The target was a DUF192 domain-containing protein from Candidatus Pacearchaeota.

Target sequence: MNFSFTYKKKRHTVHAKPCKSLLSRIMGKMFSFSKTPLLFIYKKEQNVDIHMLFCFQPLIVLWLNKNKKVIKAKKMLPFISYVSAKAKYVLELPIV

Starting binder sequence: NPEDEEGLSEDQREMVELLRALAKSAREHAKKVAALAASFGSDSDEVDRLASRLALELIKESSKKILEEYRKKYPGNKALQAMIDKMEAALN

A model of the two together, with the target as the first chain:
Amino acid sequence: MNFSFTYKKKRHTVHAKPCKSLLSRIMGKMFSFSKTPLLFIYKKEQNVDIHMLFCFQPLIVLWLNKNKKVIKAKKMLPFISYVSAKAKYVLELPIV
Amino acid sequence: NPEDEEGLSEDQREMVELLRALAKSAREHAKKVAALAASFGSDSDEVDRLASRLALELIKESSKKILEEYRKKYPGNKALQAMIDKMEAALN
Repeated sequence: MNFSFTYKKKRHTVHAKPCKSLLSRIMGKMFSFSKTPLLFIYKKEQNVDIHMLFCFQPLIVLWLNKNKKVIKAKKMLPFISYVSAKAKYVLELPIV
Repeated sequence: NPEDEEGLSEDQREMVELLRALAKSAREHAKKVAALAASFGSDSDEVDRLASRLALELIKESSKKILEEYRKKYPGNKALQAMIDKMEAALN
């Protein structure tokens, strides 16, 4: 799907795969070498913990508020990174 | 999330069980390595790369044991066995 958001006062659009099934939401990028961006959508703004367990490549992770503005951006390292922020949307981008 | 699990088949519940066991074990190792790396004032890219590599090596061994356990636990779950095969390939 196309997902549009604001980062540093600029509008961006990415083609992202929404994680709809329970298995896809748990797995995310785990055991995957896909370069497809993943989008997680929550029912409300809530604390969202992102881990890198079994992610063999670094990712750029964006936490977005309900207005689709990026409120946190982090380069996440394989296995060891674990970062939390309040968000309604999370976007996981591969580093290409 | 327990509410999301109500719609799962028995085979899918067993697959989620494996994923949770792997994540639980891996998180314990990753937390210890990350805490150790942080104690060195980890502003260094080299320390970060070493920490990720150490975490991978520790997680690989414990994960292989868990995968072998689940091969035995649910031998009739073909989707689970296929998922284990994929995970072992990715770990090598």

All structures and outcomes here were computed, and none was measured at the bench.

The first round, R27Y+D48E+L56H, was predicted to be severely damaging. In the starting binder, the initial template, Arg27 lay against target Tyr82, Asp48 against target Leu77, and Leu56 against target Phe56 and Phe79. The variant could not be placed reliably. Polar histidine may have suited those phenylalanines poorly, but the edits could not be separated.

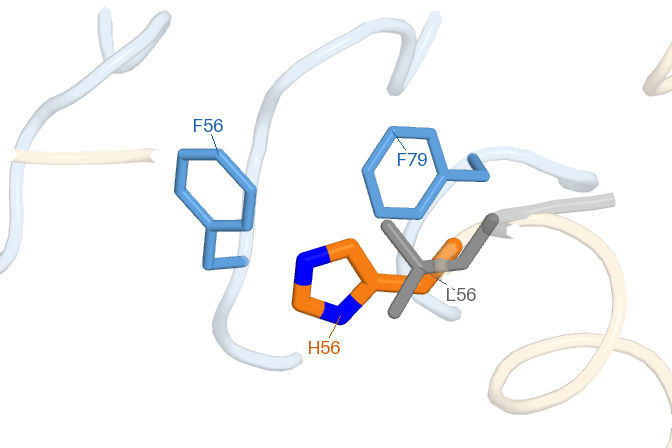
L56H beside target Phe56 and Phe79, with the old side chain gray, the new one orange and target residues blue. These views use one predicted model apiece and draw its polar contacts as dashes; only those that persist from model to model count as bonds in the text.

S52L+L56S also came out as highly damaging. On binder helix 2, Ser52 had hydrogen-bonded to the backbone of target Pro78, which a leucine side chain cannot do, while serine at 56 offered little to the target's aromatic rings. No dependable binding mode remained.

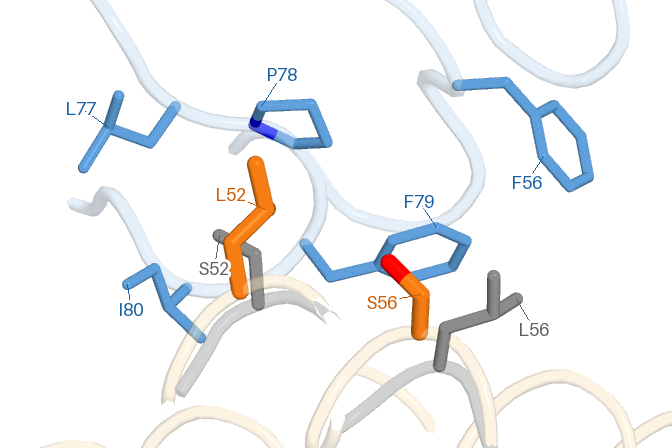
S52L+L56S laid onto the earlier pose, near target Phe56, Pro78 and Phe79.

For A26S+M83F, the prediction was again strongly damaging. Binder Ala26 had nestled against target Leu53 and Phe54, whereas Met83, on helix 3, had no consistent partner. A hydroxyl in a greasy spot or an oversized ring could have been responsible, but the variant's placement was too uncertain to tell.

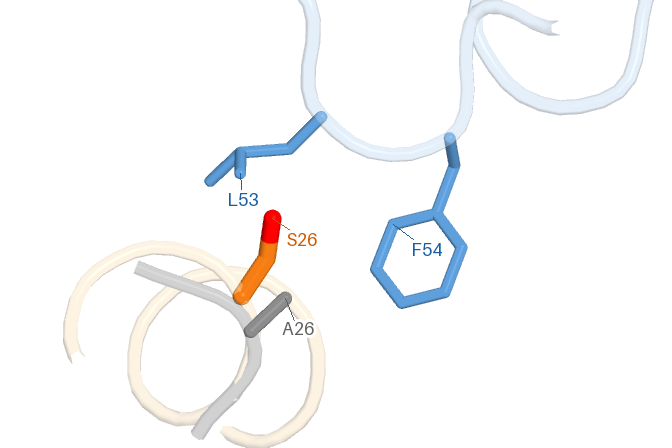
A26S laid onto the earlier pose, beside target Leu53 and Phe54.

A30R+I59V+S63P was predicted to be damaging. Binder Ala30 had grazed target Leu53 and Phe79, Ile59 had met target Phe54 and Phe79, and Ser63 had also rested on that Phe54. The variant found no convincing orientation. Proline could have disrupted helix 2, although its effect was not isolated.

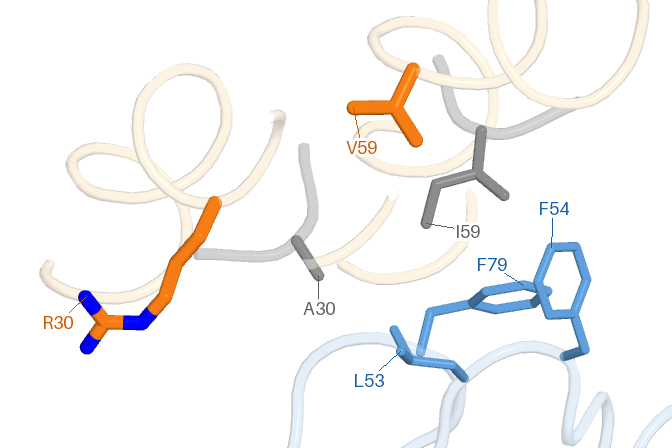
A30R+I59V laid onto the earlier pose, with target Leu53, Phe54 and Phe79.

The next round, M15S+S52D, was computed to be damaging too. Binder Met15 had touched target Leu23, a contact serine did not maintain, and Asp52 leaned on target Ile80 in place of the backbone hydrogen bond. The binder shifted, bringing its Leu19 onto target Met30 but pulling its Leu22 off target Phe31 and Phe54.

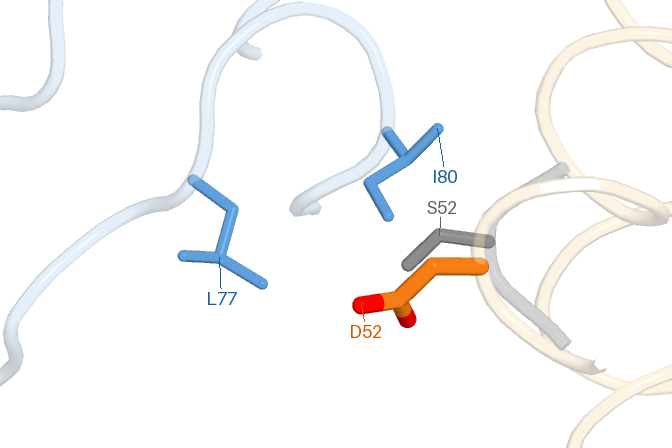
S52D near target Leu77 and Ile80, with the old binder laid onto the new pose.

A23I+A30N was predicted to be strongly advantageous and became the template. On binder helix 1, Ala23 had only brushed target Leu53 and Phe54, whereas Ile23 sat against target His51 and Tyr82. Asn30 just reached target Ile80. As the binder resettled, its Leu19, Leu56 and Lys86 picked up target Met30, Ile80 and Phe31 respectively, while its Leu8, Met15 and Leu22 lost contacts. Isoleucine plausibly filled space that alanine left empty, but the gain belonged to the pair.

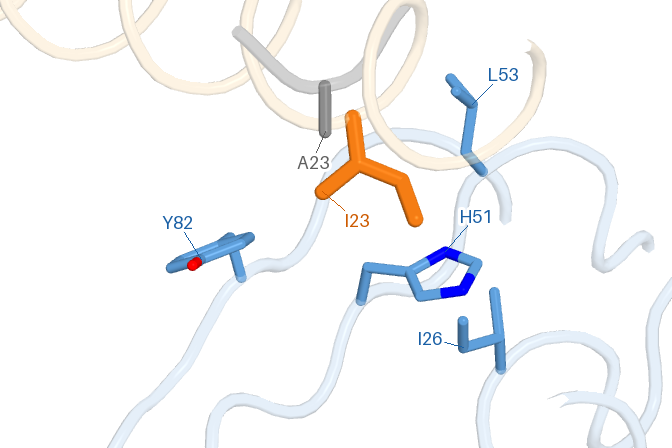
A23I near target His51, Leu53 and Tyr82, with the old binder laid onto the new pose.

Against this template, D4P+E5L+L19Q was severely damaging in the prediction. In the binder's opening loop, Asp4 had touched target Leu22 and formed a salt bridge with target Arg25, while Glu5 skimmed that leucine. Binder Leu19 had lain among target Ile26, Met27 and Met30. Losing the charge pair or putting an amide in that oily patch might explain why no reliable complex emerged.

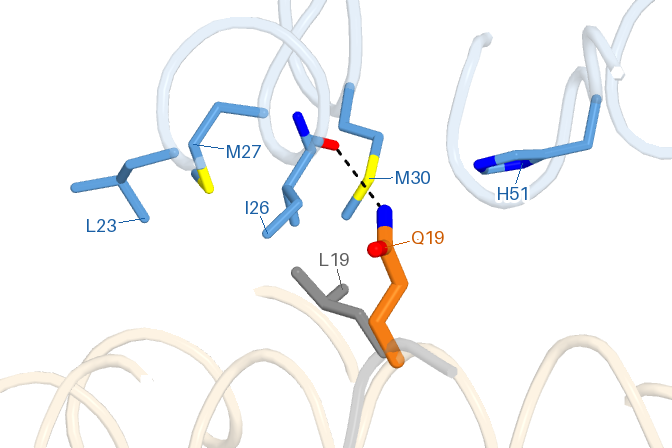
L19Q among target Ile26, Met27 and Met30.

P2E+S52H+M83I was predicted to be advantageous and was carried forward. Binder His52 rested on target Ile80, which serine had scarcely reached, and Ile83 met target Phe31 where methionine had met target Met27. Position 2 had no steady partner either way, and binder Leu56 let go of target Ile80. Fuller packing at 52 may have helped, though no edit was tested alone.

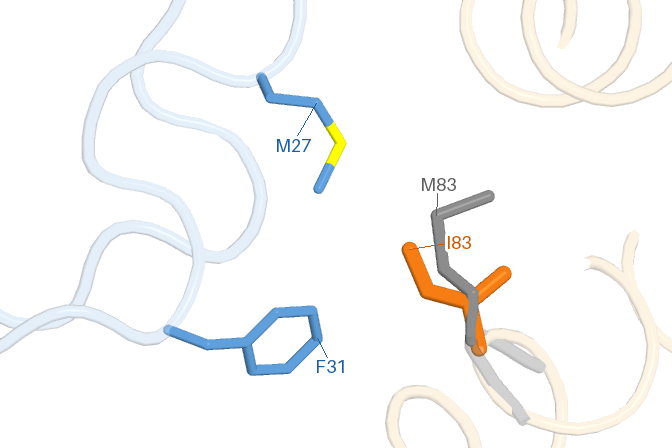
M83I with target Met27 and Phe31.

R20A+R27Y came out as heavily damaging. Binder Arg20 had only glanced off target Leu22 and Ile26, and alanine made no lasting contact. Arg27, however, had formed a salt bridge with target Asp49 and both hydrogen-bonded to and leaned on target Tyr82. Tyrosine kept only the packing, so the lost polar interactions were a possible cause.

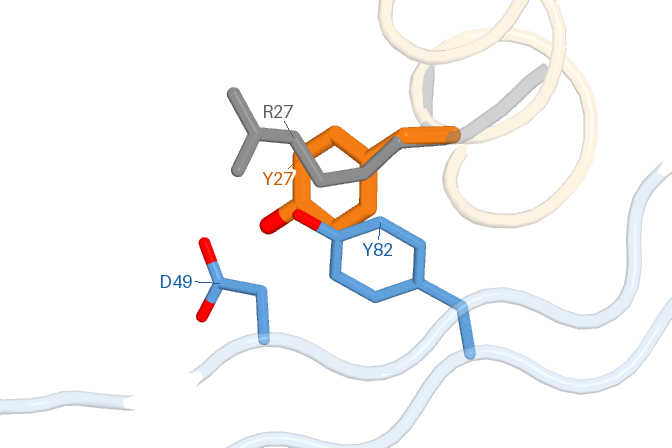
R27Y beside target Asp49 and Tyr82.

A90S was predicted to be tolerated, with essentially no change, and the template kept alanine. On binder helix 3, Ala90 had touched target Phe54 and Phe56, and serine retained the latter. Its small size probably made the hydroxyl acceptable.

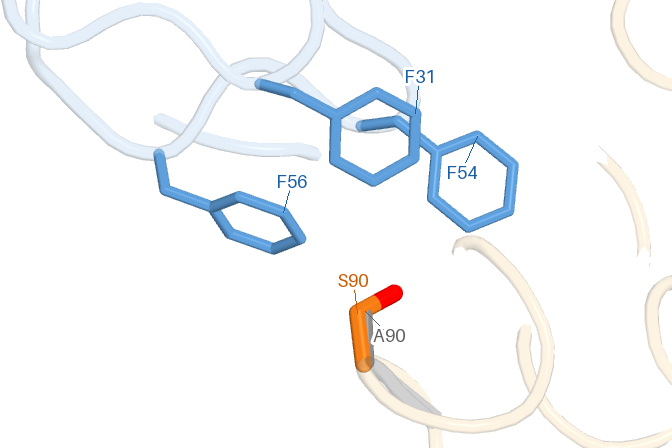
A90S near target Phe31, Phe54 and Phe56.

With I23N+I59S, the computed effect was very damaging. Binder Ile23 had pressed on target His51 and Ile59 on target Phe79, and the variant had no trustworthy placement. Removing hydrophobic surface from helices 1 and 2 together was the likely problem.

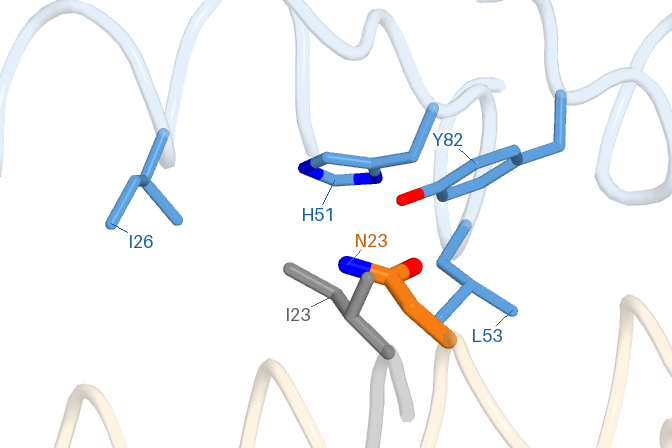
I23N among target Ile26, His51, Leu53 and Tyr82.

K86F alone was predicted to be strongly damaging. Both lysine and phenylalanine lay against target Phe31, but elsewhere binder Ala26 left target Leu53 and binder Arg27 lost its hydrogen bond to target Tyr82. A rigid ring may have seated the binder less well than flexible lysine, although the local contact did not explain so large a drop.

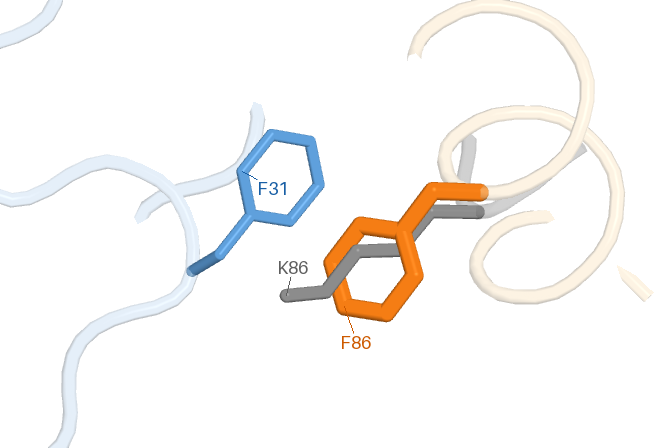
K86F beside target Phe31.

L19V was likewise modelled as severely damaging. Binder Leu19 had spanned target Ile26 and Met30, while valine reached only Ile26. Binder Arg27 again lost its hydrogen bond, and new contacts from binder Gln12 and Ile23 to target Leu23 and Ile26 did not compensate. The patch seemed to need leucine's reach as well as its hydrophobicity.

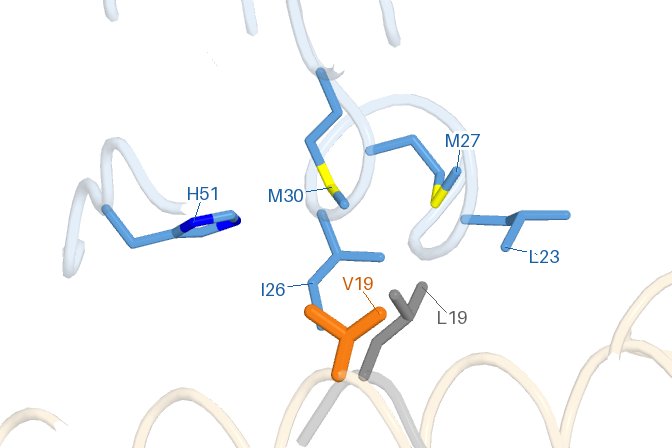
L19V with target Ile26, Met27 and Met30.

The prediction for L91W was also highly damaging. Tryptophan kept leucine's partners, target Phe54 and Phe79, but binder Ala26, Ile59 and Ala90 parted from target Leu53, Phe79 and Phe56 respectively. Binder Glu5 did gain target Leu22. The bulky indole probably wedged the surrounding surfaces apart.

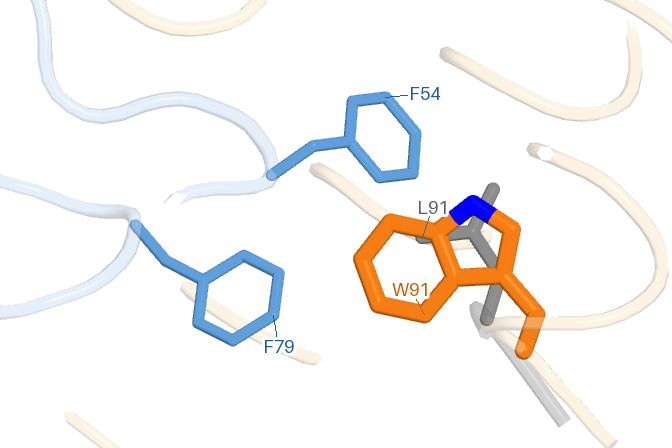
L91W beside target Phe54 and Phe79.

A55L was predicted to be advantageous and joined the template. Both side chains touched target Ile80 from helix 2, with leucine presumably covering it more fully. Binder Gln12 and Val16 gained target Leu23, and binder Asn30 gained target Tyr82. The hydrogen bond from binder Arg27 disappeared here too, suggesting that its loss alone had not caused the earlier setbacks.

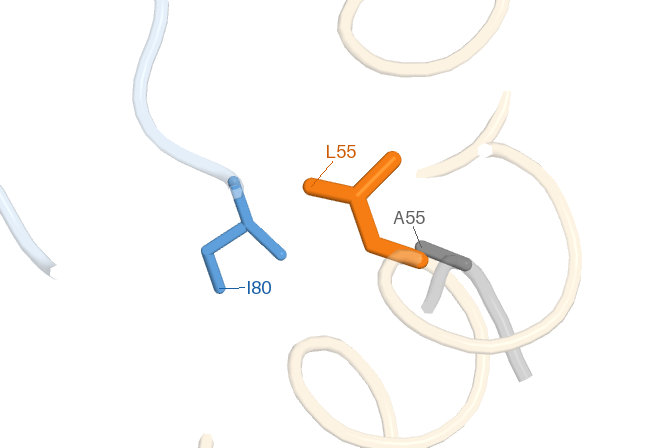
A55L next to target Ile80.

D4Y was computed to be strongly damaging. Binder Asp4 had paired with target Arg25, whereas tyrosine merely lay against that arginine and target Leu22. Extra packing was apparently a poor exchange for a complementary charge.

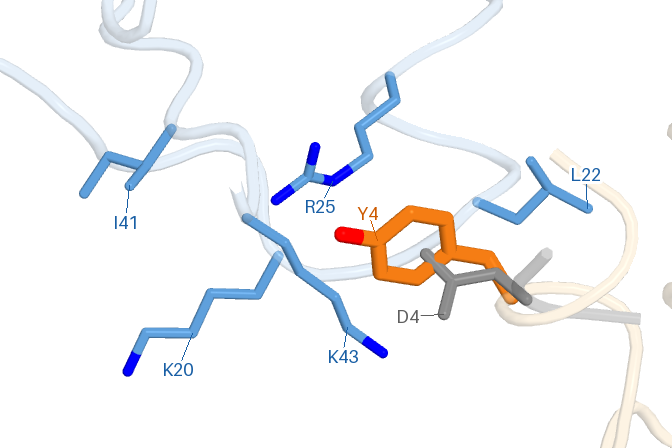
D4Y near target Leu22 and Arg25.

N30Y was predicted to be damaging. Binder Asn30 had hydrogen-bonded to the backbone of target Ile80 while touching target Tyr82, and tyrosine kept only the ring contact. Binder His52 and Lys60 also left target Leu77 and Phe79, though binder Ile83 regained target Phe31. The compact amide seemed better shaped to meet the target's backbone.

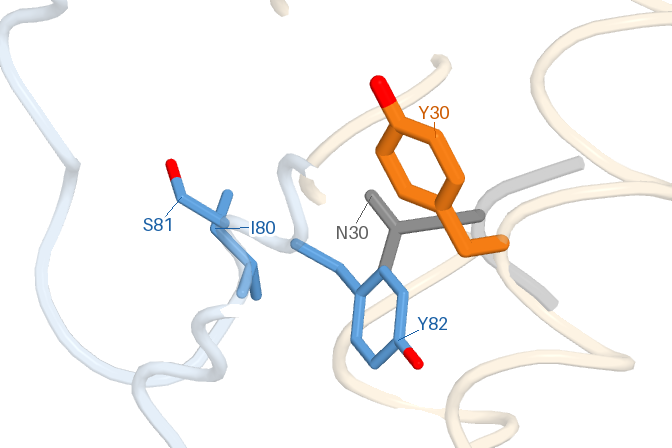
N30Y alongside target Ile80, Ser81 and Tyr82.

The best design was the template carrying P2E+A23I+A30N+S52H+A55L+M83I. It was predicted to be far better than the start, with a confidently modelled interface.

Final binder sequence: NEEDEEGLSEDQREMVELLRALIKSAREHNKKVAALAASFGSDSDEVDRLAHRLLLELIKESSKKILEEYRKKYPGNKALQAIIDKMEAALN

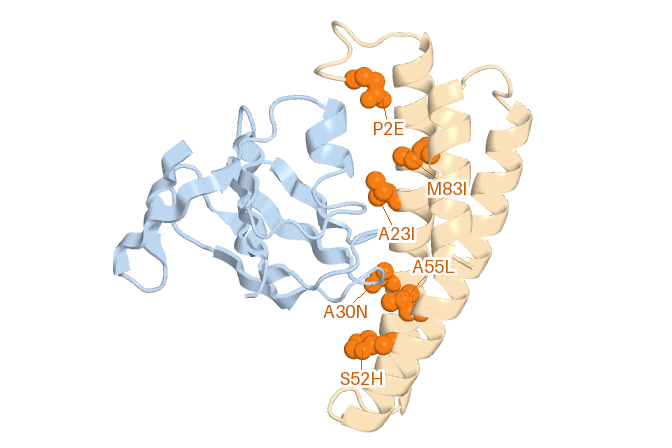
The whole final complex, with the target pale blue, the binder pale orange and side chains that differ from the start as orange spheres.

Overall, the predictions favored hydrophobic side chains of closely matched size. On binder helix 1, that meant Leu19 reaching target Ile26 and Met30, Ile23 against target His51 and Tyr82, and small Ala26 by target Leu53. On helix 2, His52 and Leu55 covered target Ile80, while Leu56 and Ile59 met target Phe79. On helix 3, Lys86, Met87, a small residue at 90 and Leu91 faced the target's Phe31, Phe54, Phe56 and Phe79.

Around that core, they favored an acid at binder position 4 for target Arg25, a short amide at 30 for the target's Ile80 backbone, and possibly arginine at 27 beside target Tyr82. The preferences at 23, 26, 27, 52, 56 and 59 rested on combined edits and were less certain, and Met87 was never varied. The predictions argued against shortening Leu19, probably against polar replacements at 19, 23, 56 or 59, and against aromatic rings at 4, 30, 86 or 91, even where the target offered a ring of its own.